# Reading a nanobody interface on Omega-protein

The target is Omega-protein from the Terrabacteria group, possibly a single domain of it.

Target sequence: MATLVIVESPAKAKKIAGYLGQGYIVRASLGHVRDLPASKGEIPERYRQEPWAPLGVHPQTFTPIYVVPAAKRQPVRELQQLALKADAVLFASDMDREGEAISYHLSRLLKVDQPVRLVFTEITREALQEALRNTRPLDLRLVAAQEARRVIDRLVGYRVSPLLWTSVGGKLSAGRVQSAALMLLASREMARMKFRAATF

The binder is a nanobody of 117 residues.

Starting design: EVQLVESGGGLVQPGGSLRLSCAASGGTSSIYAIGWFRQAPGKEREFVAAIRRDDGVTAYADSVKGRFTISADNSKNTAYLQMNSLKPEDTAVYYCAKIDSGRASDWGQGTLVTVSS

A model of the two together, with the target as the first chain:
Amino acid sequence: MATLVIVESPAKAKKIAGYLGQGYIVRASLGHVRDLPASKGEIPERYRQEPWAPLGVHPQTFTPIYVVPAAKRQPVRELQQLALKADAVLFASDMDREGEAISYHLSRLLKVDQPVRLVFTEITREALQEALRNTRPLDLRLVAAQEARRVIDRLVGYRVSPLLWTSVGGKLSAGRVQSAALMLLASREMARMKFRAATF
Amino acid sequence: EVQLVESGGGLVQPGGSLRLSCAASGGTSSIYAIGWFRQAPGKEREFVAAIRRDDGVTAYADSVKGRFTISADNSKNTAYLQMNSLKPEDTAVYYCAKIDSGRASDWGQGTLVTVSS
Repeated sequence: MATLVIVESPAKAKKIAGYLGQGYIVRASLGHVRDLPASKGEIPERYRQEPWAPLGVHPQTFTPIYVVPAAKRQPVRELQQLALKADAVLFASDMDREGEAISYHLSRLLKVDQPVRLVFTEITREALQEALRNTRPLDLRLVAAQEARRVIDRLVGYRVSPLLWTSVGGKLSAGRVQSAALMLLASREMARMKFRAATF
Repeated sequence: EVQLVESGGGLVQPGGSLRLSCAASGGTSSIYAIGWFRQAPGKEREFVAAIRRDDGVTAYADSVKGRFTISADNSKNTAYLQMNSLKPEDTAVYYCAKIDSGRASDWGQGTLVTVSS
């Protein structure tokens, strides 16, 4: 069988496939494959009765609900089918916080327990061969950093748009979404945003 | 520890059909996907089909696509391989295995399928 290599873009996939040759299948993820729910319809059934479910983040643990957006379902399904037939999977997203998070989410969707990163600074035959010899595991610190940023952005957005919550038809005030911990976190993040805006 | 047991093999004429079963027991909650593989005499074991248990995503070898259908019944911890339009080239011992991202393990003992006139 073949090794599946997942990169961020089709252009990179085509270039890398040309250099790796036989024994490799190179495909693009097309950016992020999981995110917090964007609407009530995206919330998984097991969470729909929770008063915090529209937020998508657990109010005490700050554990996010991740879902595959509708636009990514077919690309993800195709990658899952390829991974079922592959001898190995390598995660070759860019060397930054967002690329590490993409690799993490794909590893969960493909059920790869110990994901292996293929990391290179340029797309040349020599650099790819060196990268194949010197693979590394996921950097969980980068994954956690990206997750924290996404959670904070959601908490801030939720507070900034209370009229949007009522216009979407949710009963957020009636459902008692604001736990003490959530309200405290949102207040701290709003104070940090006001400080940052003043220093720019 | 997962245990897999295949059944349903036998002798069938070309163009005929068979349905194979793969019953799982033991630590079945750890099974992400179940796959079918086959080994003809004198050849290497090859991938046939696989199915993910949680969402039903399937994959097929090109040689069987359109003729074979894999399915699962999670309430019975069993995967099925429906083999239609069988050819003499499909003659092999069929194995099921647990699959974790391209790694097959916990192999069954196999069931013989013979397609012969």

Every structure here is predicted, and every binding outcome is computed from those structures, not measured. Positions run sequentially along each chain, without antibody numbering.

At the start, the binder's CDR2 loop lies against a target helix. Binder V57 rests on target Q80 and Q81, A59 rests on Q81, L84 and K85, and the T58 backbone hydrogen-bonds to Q81. Binder R52 touches target Q80 and L84 and hydrogen-bonds to the L109 backbone. Framework residue F47 meets target K85, while Y32 in CDR1 lies against target K111 and hydrogen-bonds to the L110 backbone.

Each step makes substitutions in the reference, meaning the best design so far.

## The helix face and its neighbouring loops

Problem: Does V to F at position 57 enhance predicted affinity over the reference?

Solution: No, it is greatly diminished. Binder V57 sits against Q80 and Q81 on the target helix, and with phenylalanine the complex has no reliable modelled arrangement. The ring may be too large for a place that suits a compact side chain.

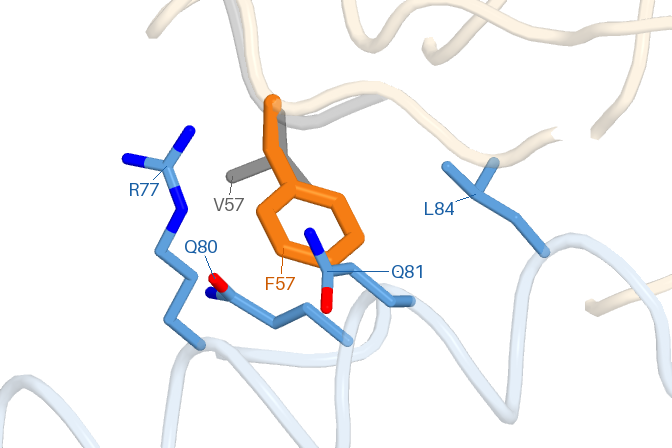
V to F at position 57, overlaid on the earlier pose near target Q80 and Q81, with the old side chain gray, the new one orange and target residues blue. Each close-up shows one of several predicted models, with close polar atoms joined by dashes; the discussion ignores those that don't recur across predictions.

Problem: Is G to Y at position 102 expected to weaken or strengthen the binder's grip?

Solution: It weakens the predicted grip sharply. G102, in CDR3, only grazes target A83, A86 and D87, and the tyrosine variant cannot be placed with confidence. Light contact need not mean spare room: glycine may fit because it has no side chain.

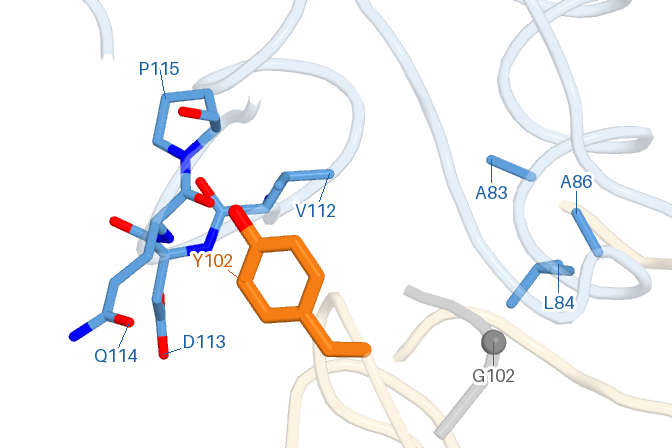
G to Y at position 102, overlaid on the earlier pose near target A83, L84 and A86.

Problem: Does R to G at position 52 weaken the modelled interaction?

Solution: Yes, it weakens it. The arginine lies along target Q80 and L84 and bonds to the L109 backbone. Glycine offers no side chain for either job, which probably explains why the variant's placement is uncertain.

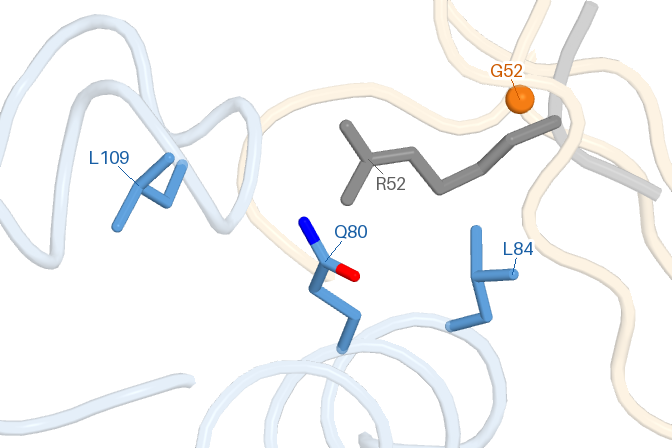
R to G at position 52, with target Q80, L84 and L109.

Problem: Is S to Y at position 101 predicted to harm or help the complex?

Solution: It is very harmful in the prediction. Binder S101 brushes K111 and V112 in a target loop, and tyrosine leaves no dependable pose. A large ring plausibly crowds the meeting of the two loops.

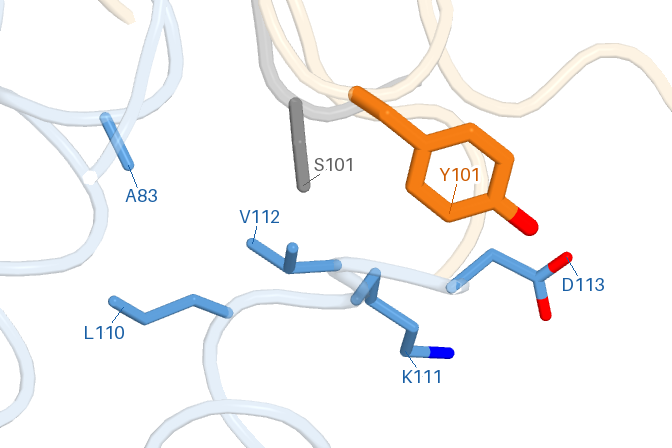
S to Y at position 101, with target K111, V112 and D113.

Problem: Do A to Q at position 59 and S to K at position 101 together enhance predicted affinity?

Solution: No, it falls steeply. Binder A59 nestles against target Q81, L84 and K85, while S101 skims K111 and V112. Both side chains grow longer, and the new lysine could also repel target K111. No credible pose emerges, and either substitution could be responsible.

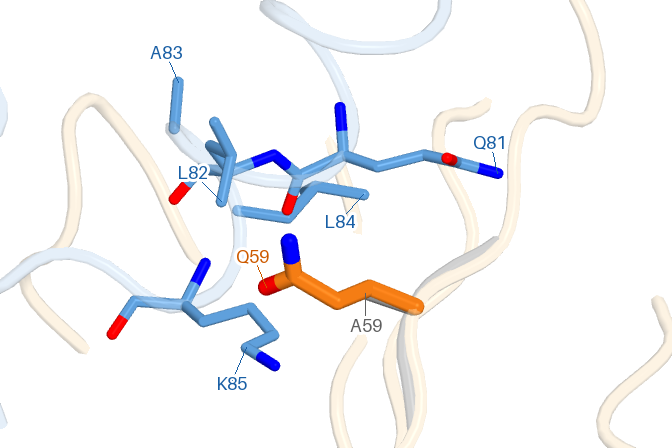
A to Q at position 59, overlaid on the earlier pose near target Q81, L84 and K85.

## Around target K111

Problem: Does Y to K at position 32 weaken or strengthen the modelled grip?

Solution: Neither; the predicted grip is essentially unchanged. The binder gives up its tyrosine's contact with target K111 and hydrogen bond to the L110 backbone, and the lysine forms a salt bridge with target D113. The trade appears about even, so the reference keeps Y32.

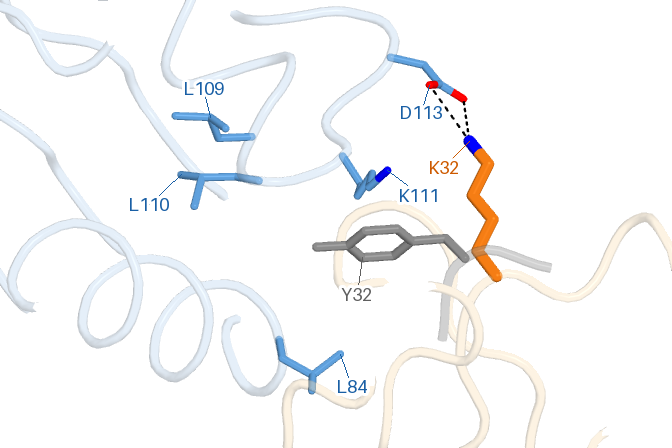
Y to K at position 32, with target L110, K111 and D113.

Problem: Does S to G at position 101 weaken the predicted interaction?

Solution: No, the modelled interaction tightens greatly. Where serine only brushes target K111 and V112, glycine makes a backbone-to-backbone hydrogen bond with K111. Removing the side chain probably lets CDR3 approach more closely or bend more freely. This variant becomes the reference.

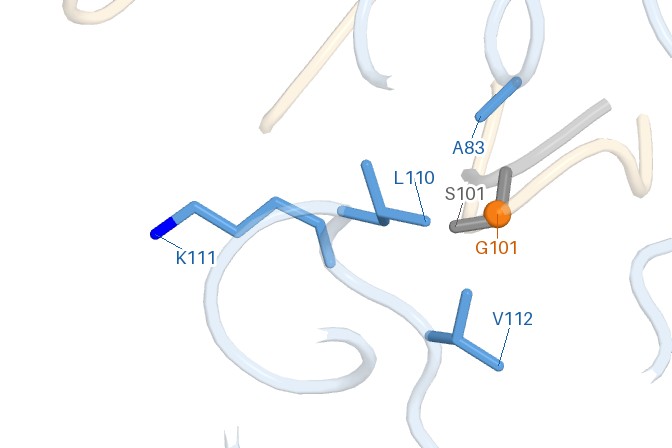
S to G at position 101, with target K111 and V112.

Problem: Is R to M at position 52 harmful or helpful to the modelled complex?

Solution: Helpful, by prediction. In the current reference, binder R52 touches target Q80, L84 and K111, putting two positive charges close together. Methionine loses the bond to the L109 backbone but keeps those three contacts and adds L110. A long, uncharged side chain likely suits the leucines while relieving the repulsion. Elsewhere, binder D55 gains a hydrogen bond to target Q80, and binder D100 gains one to the D113 backbone. M52 joins G101 in the reference.

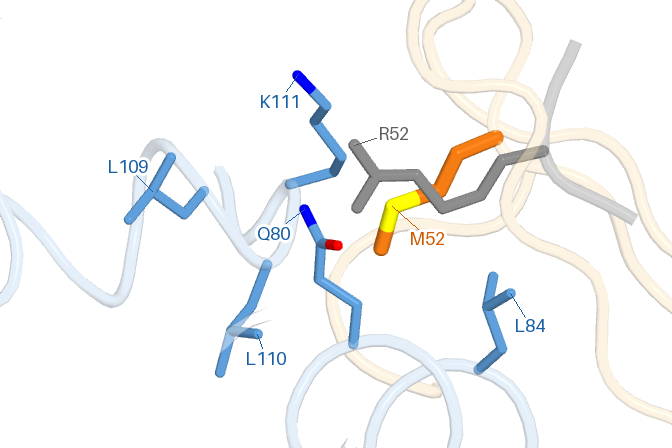
R to M at position 52, with target Q80, L84, L110 and K111.

## CDR2 and CDR3 on either side of the site

Problem: Does G to A at position 102 enhance computed affinity?

Solution: No, it is much diminished. Binder G102 still just skirts target A83, A86 and D87, yet one added methyl group leaves the pose unresolved. Together with the tyrosine result, this suggests very little room or a backbone shape that needs glycine.

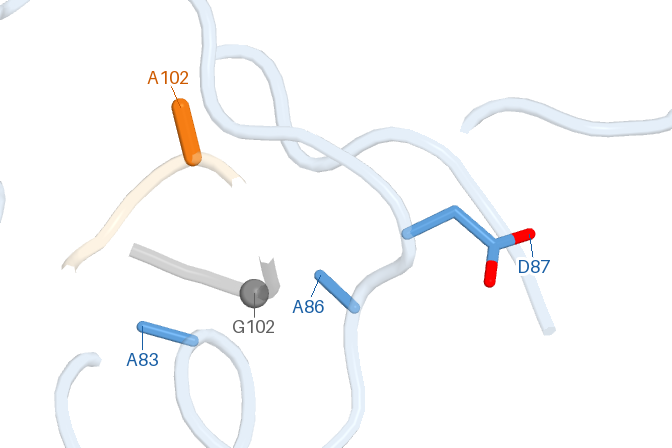
G to A at position 102, overlaid on the earlier pose near target A83, A86 and D87.

Problem: Do A to I at position 59 and G to E at position 101 weaken or strengthen the expected grip?

Solution: They weaken the predicted grip severely. In the reference, binder A59 fits against target Q81, L84 and K85, and G101 bonds to the K111 backbone. The variant has no trustworthy pose. Added bulk at either position could be the cause, and the pair does not tell us which.

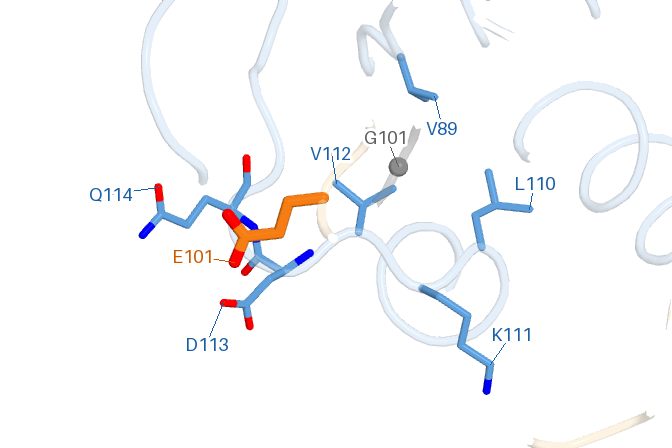
G to E at position 101, overlaid on the earlier pose near target K111, V112 and D113.

Problem: Do M to Y at position 52 and D to N at position 100 weaken the modelled interaction?

Solution: No, the predicted interaction tightens. Tyrosine keeps methionine's contacts with target Q80, L84, L110 and K111 and adds a hydrogen bond to the L110 backbone. At binder position 100, asparagine removes a negative charge beside target D113, retains the packing and the bond to its backbone, and makes a further hydrogen bond to it. Binder V57 loses contact with target Q81. Both substitutions make chemical sense, though neither can be credited alone, and both enter the reference.

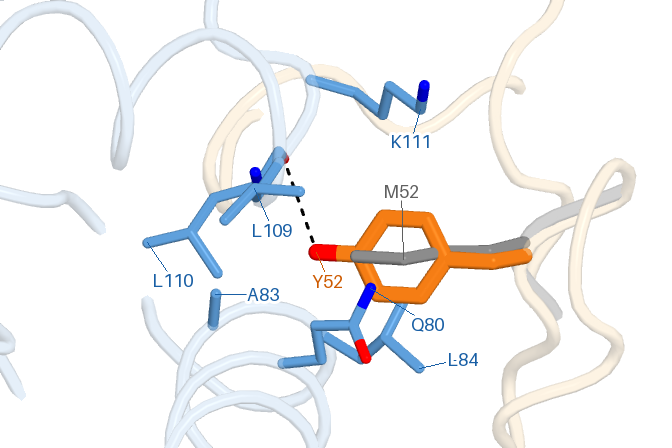
M to Y at position 52, with target Q80, L84, L110 and K111.

Problem: Are D to H at position 55 and N to Y at position 100 predicted to harm or help the complex?

Solution: The pair is predicted to be harmful. Binder H55 preserves the hydrogen bond to target Q80, and Y52 gains one to the Q80 backbone. Binder Y100 leans on target K111 and D113 but loses both of asparagine's hydrogen bonds. That loss is a plausible cause, although histidine may contribute.

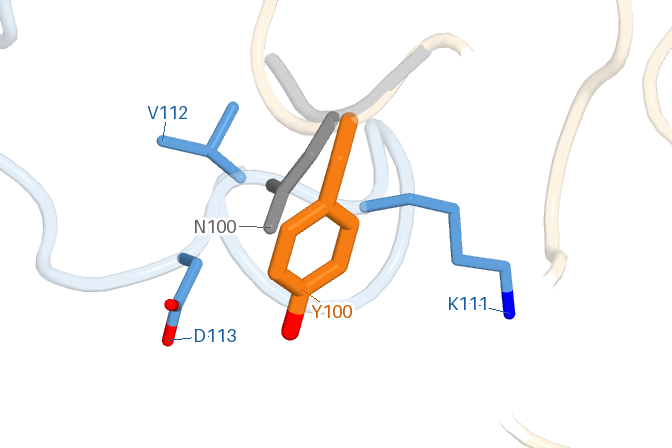
N to Y at position 100, with target K111, V112 and D113.

Problem: Does G to T at position 101 enhance predicted affinity?

Solution: No, it is diminished. In this reference, binder G101 only lightly touches target A88, V89, K111 and V112. Threonine presses against V112, but neighbouring binder N100 loses its packing on target D113 and its bond to that backbone. The new side chain seems to gain a contact by displacing a more useful one.

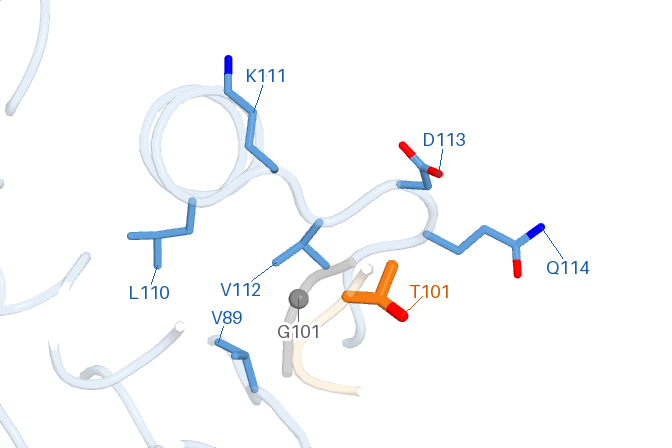
G to T at position 101, with target K111, V112 and D113.

Problem: Do Y to G at position 52 and G to I at position 101 weaken or strengthen the modelled grip?

Solution: They weaken the predicted grip drastically, and no convincing pose remains. The binder loses the ring that covers target Q80, L84, L110 and K111, and gains a branched side chain beside V112. Earlier steps give reason to suspect both changes.

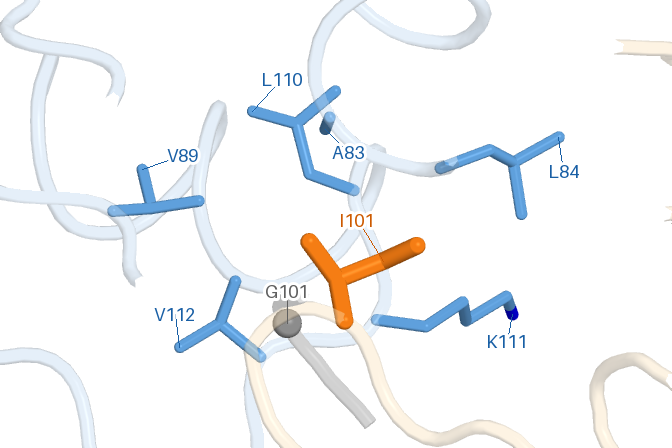
G to I at position 101, with target V89, K111 and V112.

Problem: Do Y to F at position 32 and Y to K at position 52 weaken the predicted interaction?

Solution: Yes, they weaken it greatly in the prediction. Binder K52 touches only target Q80, while F32 spreads from K111 onto Q80, L84 and L110, the patch Y52 occupies in the reference. Binder S29 and N100 gain contacts with target K111, and V57 shifts from Q80 to Q81. However, the binder loses the Y52 bond to the L110 backbone, the D54 salt bridge with K111 and the D55 bond to Q80. A positive charge may again be unwelcome near target K111, but the two substitutions are not separated.

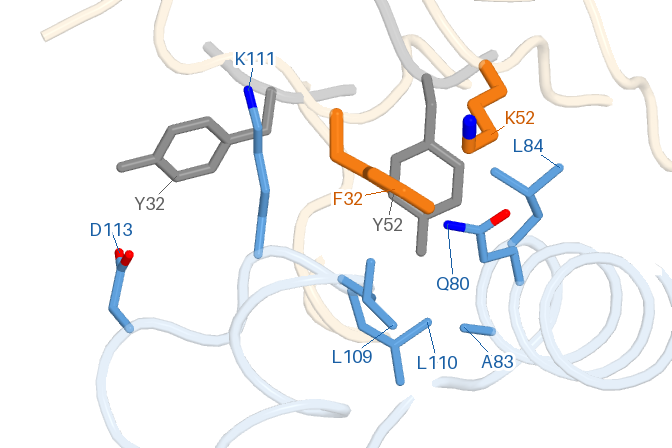
Y to F at position 32 and Y to K at position 52, with target Q80, L84, L110 and K111.

## The whole interface

The best design carries R to Y at position 52, D to N at position 100 and S to G at position 101. Its predicted binding is far better than the start's, and its interface is modelled with confidence.

Final design: EVQLVESGGGLVQPGGSLRLSCAASGGTSSIYAIGWFRQAPGKEREFVAAIYRDDGVTAYADSVKGRFTISADNSKNTAYLQMNSLKPEDTAVYYCAKINGGRASDWGQGTLVTVSS

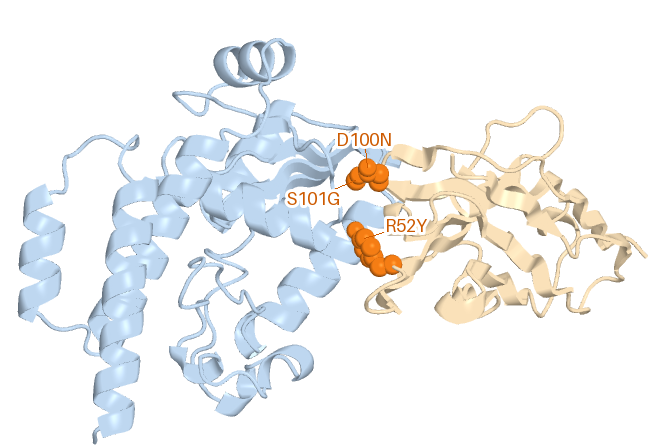
The final complex, with the target pale blue, the binder pale orange and side chains that differ from the start as orange spheres.

The predictions favor a large, uncharged side chain at binder position 52, covering target Q80, L84, L110 and K111, with tyrosine also reaching the L110 backbone. Around it, binder D54 pairs with target K111, D55 bonds to Q80, and neutral N100 bonds to D113. Along the helix, compact V57 and A59, the T58 backbone, A50 and F47 complete the fit. Position 32 accepts tyrosine or lysine about equally in the one direct comparison.

Above all, the predictions favor glycine at binder positions 101 and 102. They argue against adding side chains there, placing a ring at 57, or leaving 52 empty or positively charged. Larger residues at 59 and tyrosine at 100 also look unpromising, though they appear only in paired substitutions.